User: The target is an Actinomycetes response regulator transcription factor, possibly just one domain.

Target sequence: MLAPSVTRRVIANFSHQDTAARPAPRLVGLTRREQEVLVLIAKGLSNAEIADHLVISLPTVKTHVSSLLSKLNARDRAQLVIVAYESGIAERGMPRA

Starting nanobody, numbered sequentially: EVQLVESGGGVVQPGGSLRLSCAASGSFSSNYAMAWYRQAPGKQRELVALITSRRKTMSADSVKGRFTISRVNAKDTVYLQMNSLRPEDTALYYCYMMERPPRSGPEYWGQGTLVTVSS

The two are predicted to dock like this:
Amino acid sequence: MLAPSVTRRVIANFSHQDTAARPAPRLVGLTRREQEVLVLIAKGLSNAEIADHLVISLPTVKTHVSSLLSKLNARDRAQLVIVAYESGIAERGMPRA
Amino acid sequence: EVQLVESGGGVVQPGGSLRLSCAASGSFSSNYAMAWYRQAPGKQRELVALITSRRKTMSADSVKGRFTISRVNAKDTVYLQMNSLRPEDTALYYCYMMERPPRSGPEYWGQGTLVTVSS
Repeated sequence: MLAPSVTRRVIANFSHQDTAARPAPRLVGLTRREQEVLVLIAKGLSNAEIADHLVISLPTVKTHVSSLLSKLNARDRAQLVIVAYESGIAERGMPRA
Repeated sequence: EVQLVESGGGVVQPGGSLRLSCAASGSFSSNYAMAWYRQAPGKQRELVALITSRRKTMSADSVKGRFTISRVNAKDTVYLQMNSLRPEDTALYYCYMMERPPRSGPEYWGQGTLVTVSS
């Protein structure tokens, strides 16, 4: 009935973004989509679950994960989880409680 | 250079408990994360639990509520308390440190300690 995706678009524009989103300086090289994927990886979602959550294709998610591994000098998904928690992005990017 | 020394592995019955420890020694920044990984025969290495430099913790869903990671910074030691052990927890358990996360910080691995859960 209602369109919850509208709320995500508002969050992405100006409303809460400047006050809630404070990525660590070492994450500056990530796109917004890559940051979203990193948060979901830290929460334990699979690539298929991430694709469903963000409404994008599985190949697109795999590309983002590959990019995250490269940009963050991480050898595997678990190191991405560590990076997400150490930067604080895992806590800020939690889905609505 | 950093060395990670693991201890506490062994053979235990299902439902039993073990406590793994990993002491870090050498010259490294106080800004580091530590974790436990495990690898069962024929499987890929997987993260079991992590603890950040500020003591934030995360555990894999398969061990949540049974395993608890903790650290004592004065000793540069991380612990994994493993309760309610199951046969599927049988694996080689590795200690891991990432110094100065997240980007190019050095990373270190222990040699592994074997945990066997069997009747």

All structures and binding effects here come from prediction, not measurement.

First round, M58K in the binder: good idea or bad idea for binding?

Reply: Bad idea; predicted binding drops. Met58 in CDR2 rests against the target's Val81 and Tyr85. Lysine yields no reliable pose, perhaps because its charge suits that hydrophobic patch poorly.

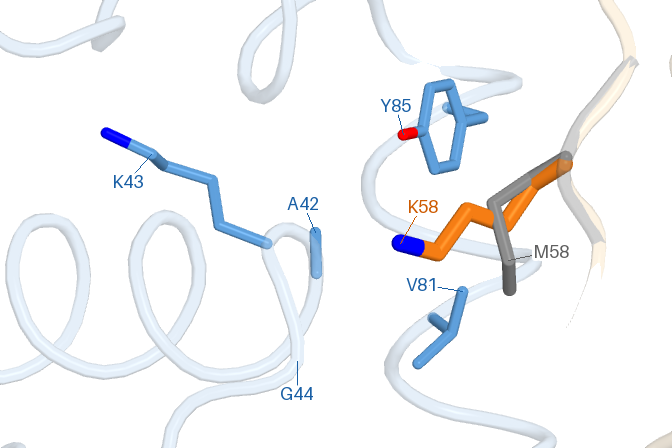
M58K overlaid on the earlier pose near Val81 and Tyr85, with old side chains gray, new ones orange and target residues blue. Only one of the repeated predictions is pictured each time, with dashes for its possible hydrogen bonds; the text follows the consensus of the predictions, so the two can differ.

User: Do M58W and P102V reduce binding?

Reply: No, they greatly increase predicted binding. Trp58 keeps methionine's contacts, reaches the target's Ala42 and Gly44, and hydrogen-bonds to the Ile41 and Ala42 backbone. In CDR3, Val102 trades the target's Arg26 and Val83 for Gln79 and Ile82, adding a backbone hydrogen bond to Gln79. The pose shifts, and either mutation could be responsible. This becomes the incumbent.

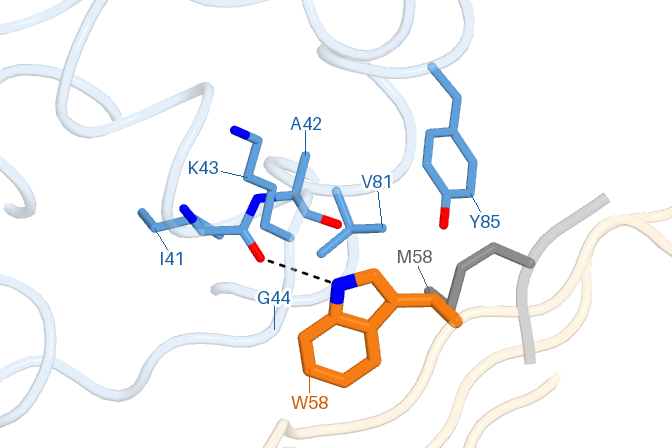
M58W beside target Ile41, Ala42, Val81 and Tyr85.

User: True or false: S59H, V102Y and S104G would cost binding.

Reply: True, the predicted loss is large, with no dependable pose. Binder residues 59 and 104 contribute little contact beforehand, so tyrosine may be crowding Val102's site, though nothing isolates it.

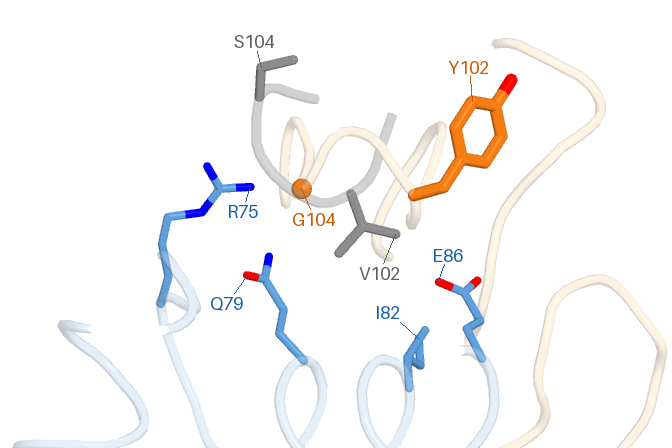
V102Y and S104G overlaid on the earlier pose near target Gln79 and Ile82.

User: Any binding penalty from L50M, R103H and S104A?

Reply: Yes, a heavy predicted penalty. Met50 in CDR2 keeps leucine's contacts with the target's Ala78, Val81 and Ile82, while His103 and Ala104 reach its Pro25 and Arg26. But the pose shifts, breaking hydrogen bonds to its Ala78 and Tyr85.

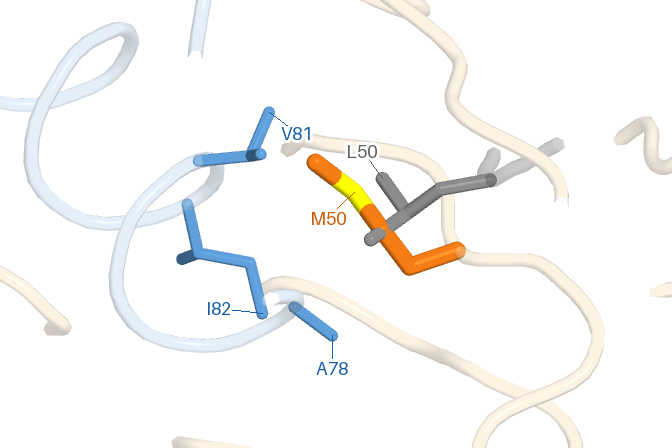
L50M against target Ala78, Val81 and Ile82.

User: T57I, R103Y and S104T: good idea or bad?

Reply: Bad; modelled binding falls sharply and no convincing pose emerges. Thr57 bonds to the target's Tyr85 through backbone, which isoleucine also has, and the other two scarcely engage, so the contacts leave this unexplained.

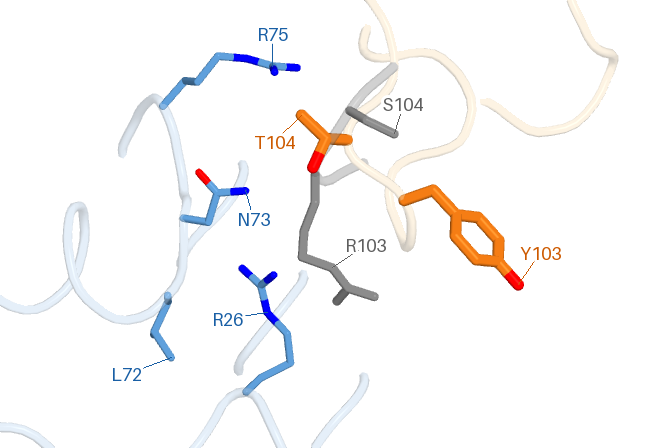
R103Y and S104T overlaid on the earlier pose near target Leu72, Asn73 and Arg75.

User: Do T52I, S59D and E107D reduce binding?

Reply: No, predicted binding holds. Ile52 adds packing on the target's Ile82 and Tyr85, but the binder's Thr57 and Val102 lose backbone hydrogen bonds. Asp107, like glutamate, pairs with the target's Arg75 while sitting near its negative Asp76. The incumbent stays.

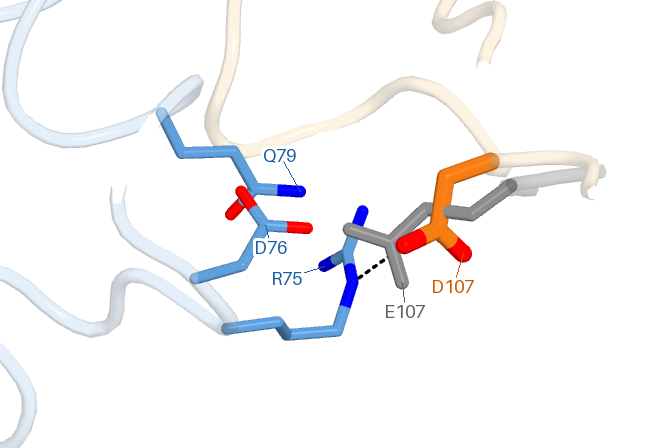
E107D near target Arg75 and Asp76.

User: True or false: K56V, Y96Q and R103W would cost binding.

Reply: True, much is lost in the prediction. Val56 still touches the target's Tyr85, and Trp103 gains its Arg26 and Val83. Gln96 keeps the hydrogen bond to the target's Asp76 but loses tyrosine's packing on Asp76 and Ala78, one possible cause.

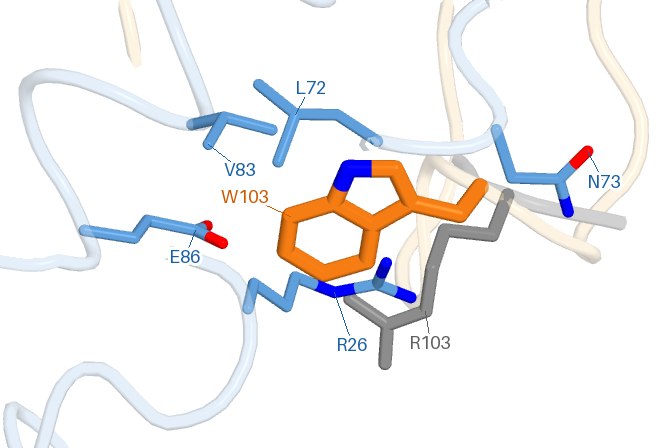
R103W near target Arg26 and Val83.

User: Any penalty from K56F and Y96H?

Reply: Yes, a predicted penalty. Phe56 lets go of the target's Tyr85, and the shorter His96 only grazes its Asp76, losing the hydrogen bond. Either could matter.

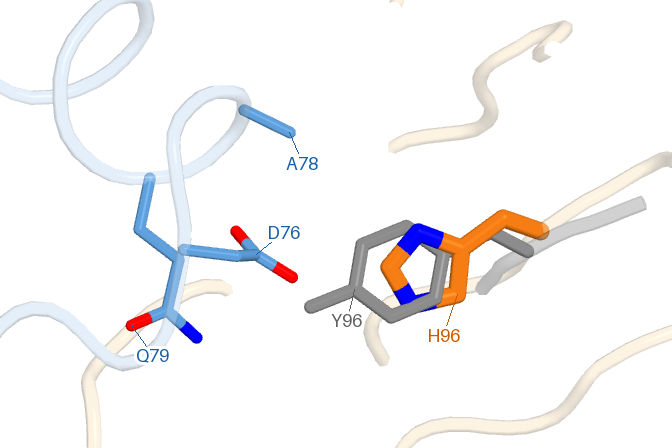
Y96H near target Asp76 and Ala78.

User: V102I, R103N and S104A: good idea or bad?

Reply: Bad; expected binding plunges, leaving no trustworthy pose. Only Val102 has firm contacts to lose, on the target's Gln79 and Ile82. That fit may be tight, but the other mutations could also disturb CDR3.

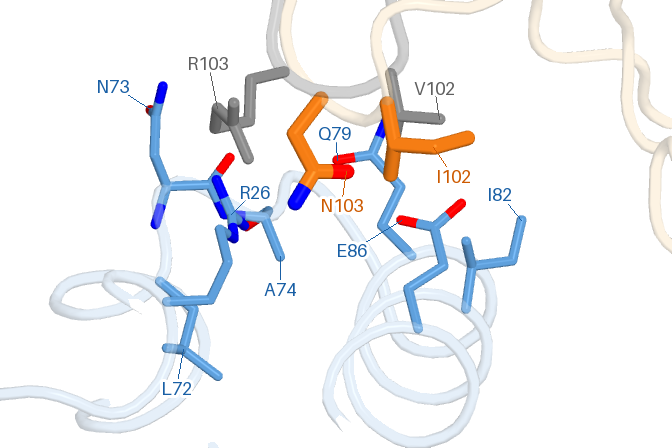
R103N and V102I overlaid on the earlier pose near target Asn73, Gln79 and Ile82.

User: Do K56Y, S104Q and G105Q reduce binding?

Reply: Yes, severely in the prediction, with no settled pose. Lys56 leans on the target's Tyr85, and Gly105's backbone bonds to its Arg75. Glutamine may resist a bend that glycine allows, though the blame is unresolved.

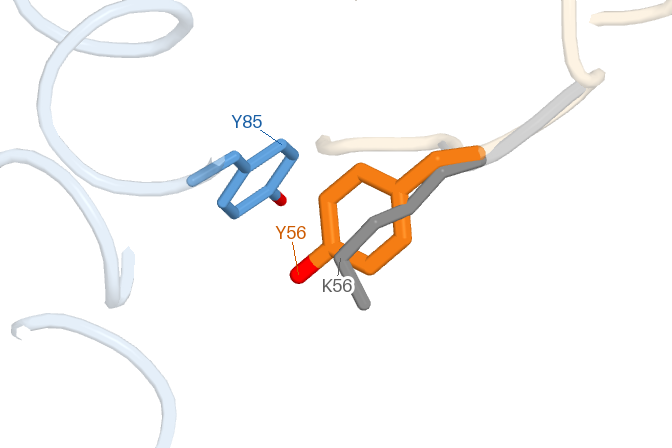
K56Y overlaid on the earlier pose beside target Tyr85.

User: True or false: Y96W would cost binding.

Reply: True, the computed loss is large. Tryptophan abandons the target's Asp76 and Ala78 for Ile82, in a different pose. With the glutamine and histidine variants, this suggests the site needs tyrosine's particular shape and hydroxyl.

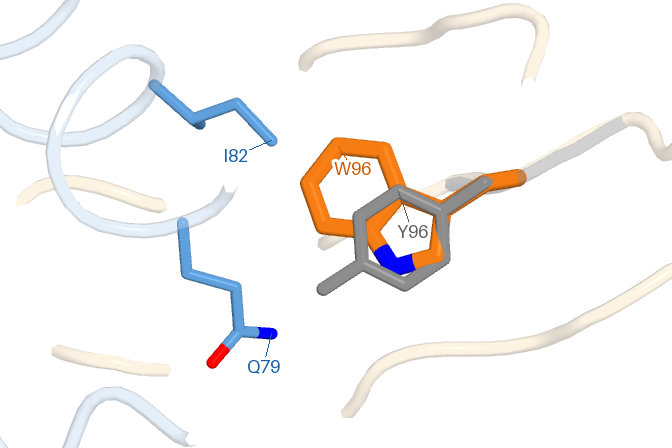
Y96W near target Gln79 and Ile82, with the old binder overlaid on the new pose.

User: Any penalty from E107R?

Reply: None; it's a predicted bonus. This CDR3 position gives up its salt bridge to the target's Arg75, now a like-charged neighbour, but hydrogen-bonds to Gln79 and no longer repels Asp76. That relief may help, as may new contacts from the binder's Pro101 and Val102. This is the new incumbent.

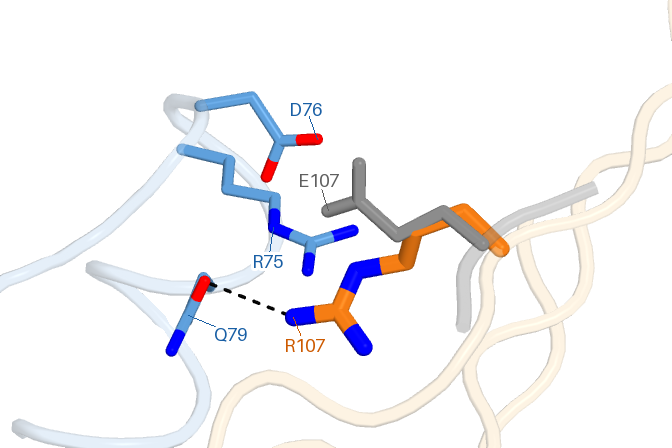
E107R among target Arg75, Asp76 and Gln79.

User: T52F, S104E and R107I: good idea or bad?

Reply: Neither, really. Predicted binding holds steady. Phe52 packs against the target's Ile82 and Tyr85, and Ile107 against its Arg75, perhaps offsetting the hydrogen bonds lost with Ser104 and Arg107. The incumbent stands.

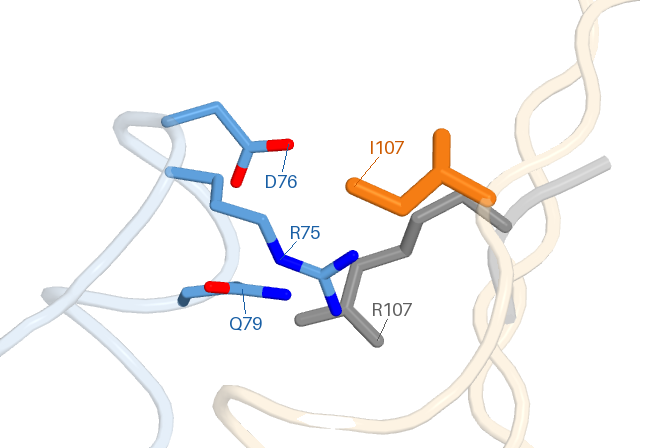
R107I near target Arg75, Asp76 and Gln79.

User: Does R54G reduce binding?

Reply: No, modelled binding holds. Arg54 in CDR2 only brushes the target's Glu86, so glycine probably sacrifices little. The mutation isn't kept this round.

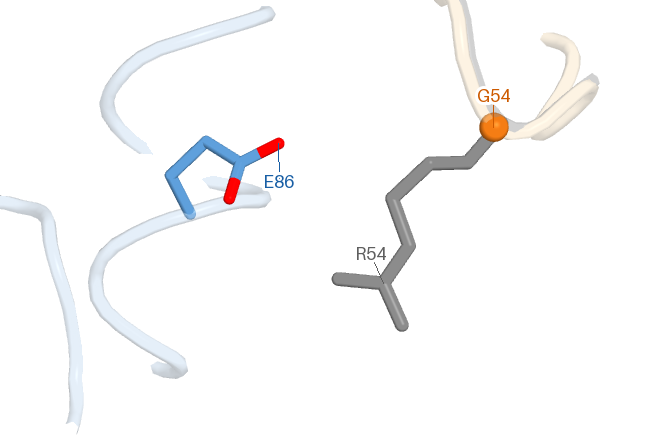
R54G near target Glu86.

User: True or false: R54G with R100Y and R103P would cost binding.

Reply: False; it gains predicted binding. Unlike the unengaged arginine, Pro103 nestles against the target's Asn73, Ala74 and Gln79, with backbone hydrogen bonds to Arg75 and Gln79. Proline may stiffen CDR3 helpfully. Tyr100 just skims the target's Ile82 and Glu86. Since R54G alone is neutral, the CDR3 pair probably drives the gain. All three enter the incumbent.

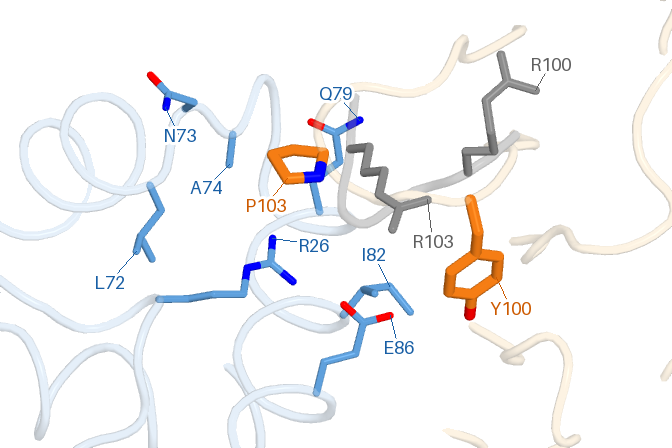
R103P and R100Y near target Asn73, Ala74, Gln79 and Ile82.

User: Any penalty from L50Q and T57V?

Reply: Yes, a steep predicted penalty, with no credible pose. Polar glutamine probably suits the target's Ala78, Val81 and Ile82 less than leucine does, though replacing Thr57 beside the target's Tyr85 may contribute.

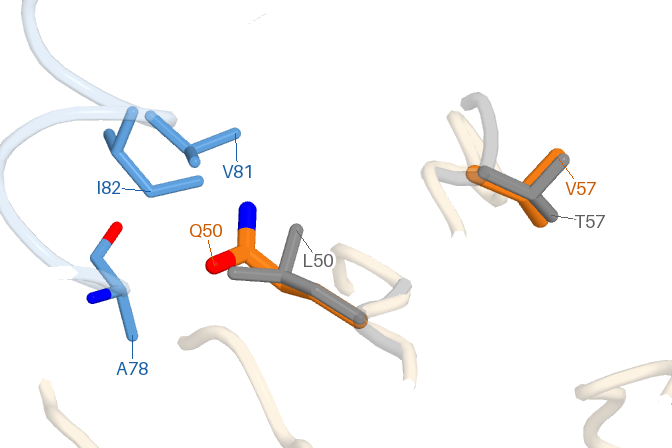
L50Q and T57V overlaid on the earlier pose near target Ala78, Val81 and Ile82.

User: W58A, M98L and R107D: good idea or bad?

Reply: Bad; predicted binding falls steeply and the pose becomes uncertain. Alanine removes Trp58's ring, leucine reshapes Met98's contact with the target's Ala78, Gln79 and Ile82, and aspartate forfeits the salt bridge Arg107 now makes with its Asp76. Any could hurt.

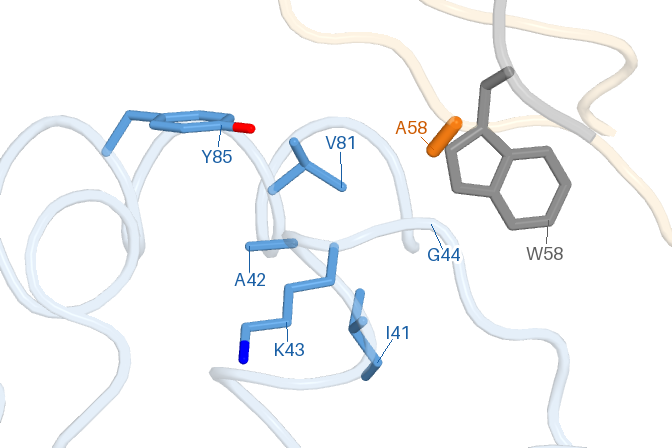
W58A near target Ile41, Ala42, Val81 and Tyr85.

User: Does A33I reduce binding?

Reply: Yes, greatly, by prediction. Ala33 in CDR1 hardly reaches the target's Ile82. Isoleucine packs against it, but the binder's Met98 loses Ile82, and Leu47 and Thr52 lose contacts too, suggesting the extra bulk displaces neighbours.

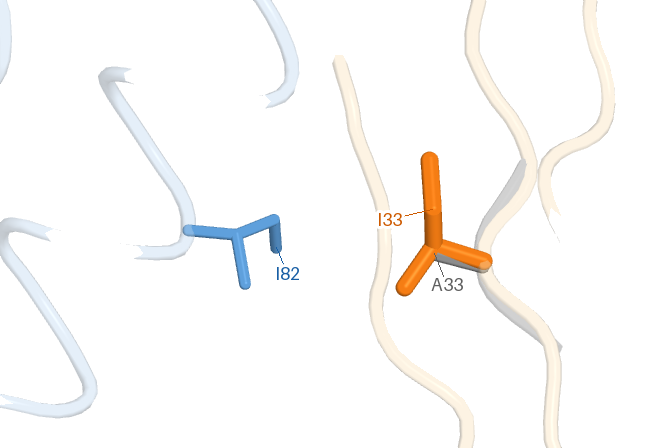
A33I beside target Ile82, with the old binder overlaid on the new pose.

User: Which design comes out best, and what does this target want?

Reply: The best carries R54G, M58W, R100Y, P102V, R103P and E107R, and is predicted to bind far better than the start: EVQLVESGGGVVQPGGSLRLSCAASGSFSSNYAMAWYRQAPGKQRELVALITSGRKTWSADSVKGRFTISRVNAKDTVYLQMNSLRPEDTALYYCYMMEYPVPSGPRYWGQGTLVTVSS

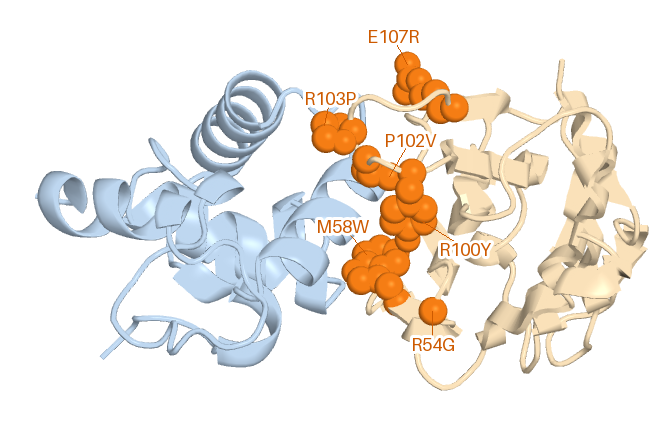
The final complex, target pale blue and binder pale orange, with changed side chains as orange spheres.

The predictions favor hydrophobic cover for the target's Ala78, Val81, Ile82 and Tyr85, supplied by the binder's framework Tyr37 and Leu47, plus Leu50, Trp58, Met98 and Val102. Trp58 also bonds to exposed target backbone. Along the target's Asn73 to Gln79, they favor Tyr96 for packing and hydrogen bonding, Pro103 and Gly105 for backbone bonds, and arginine over glutamate at 107. Binder positions 52 and 54 look tolerant.

They disfavor lysine at 58, tryptophan at 96 and added bulk at 33. Less certainly, because those mutations come in groups, they argue against a polar residue at 50 or a larger one at 102.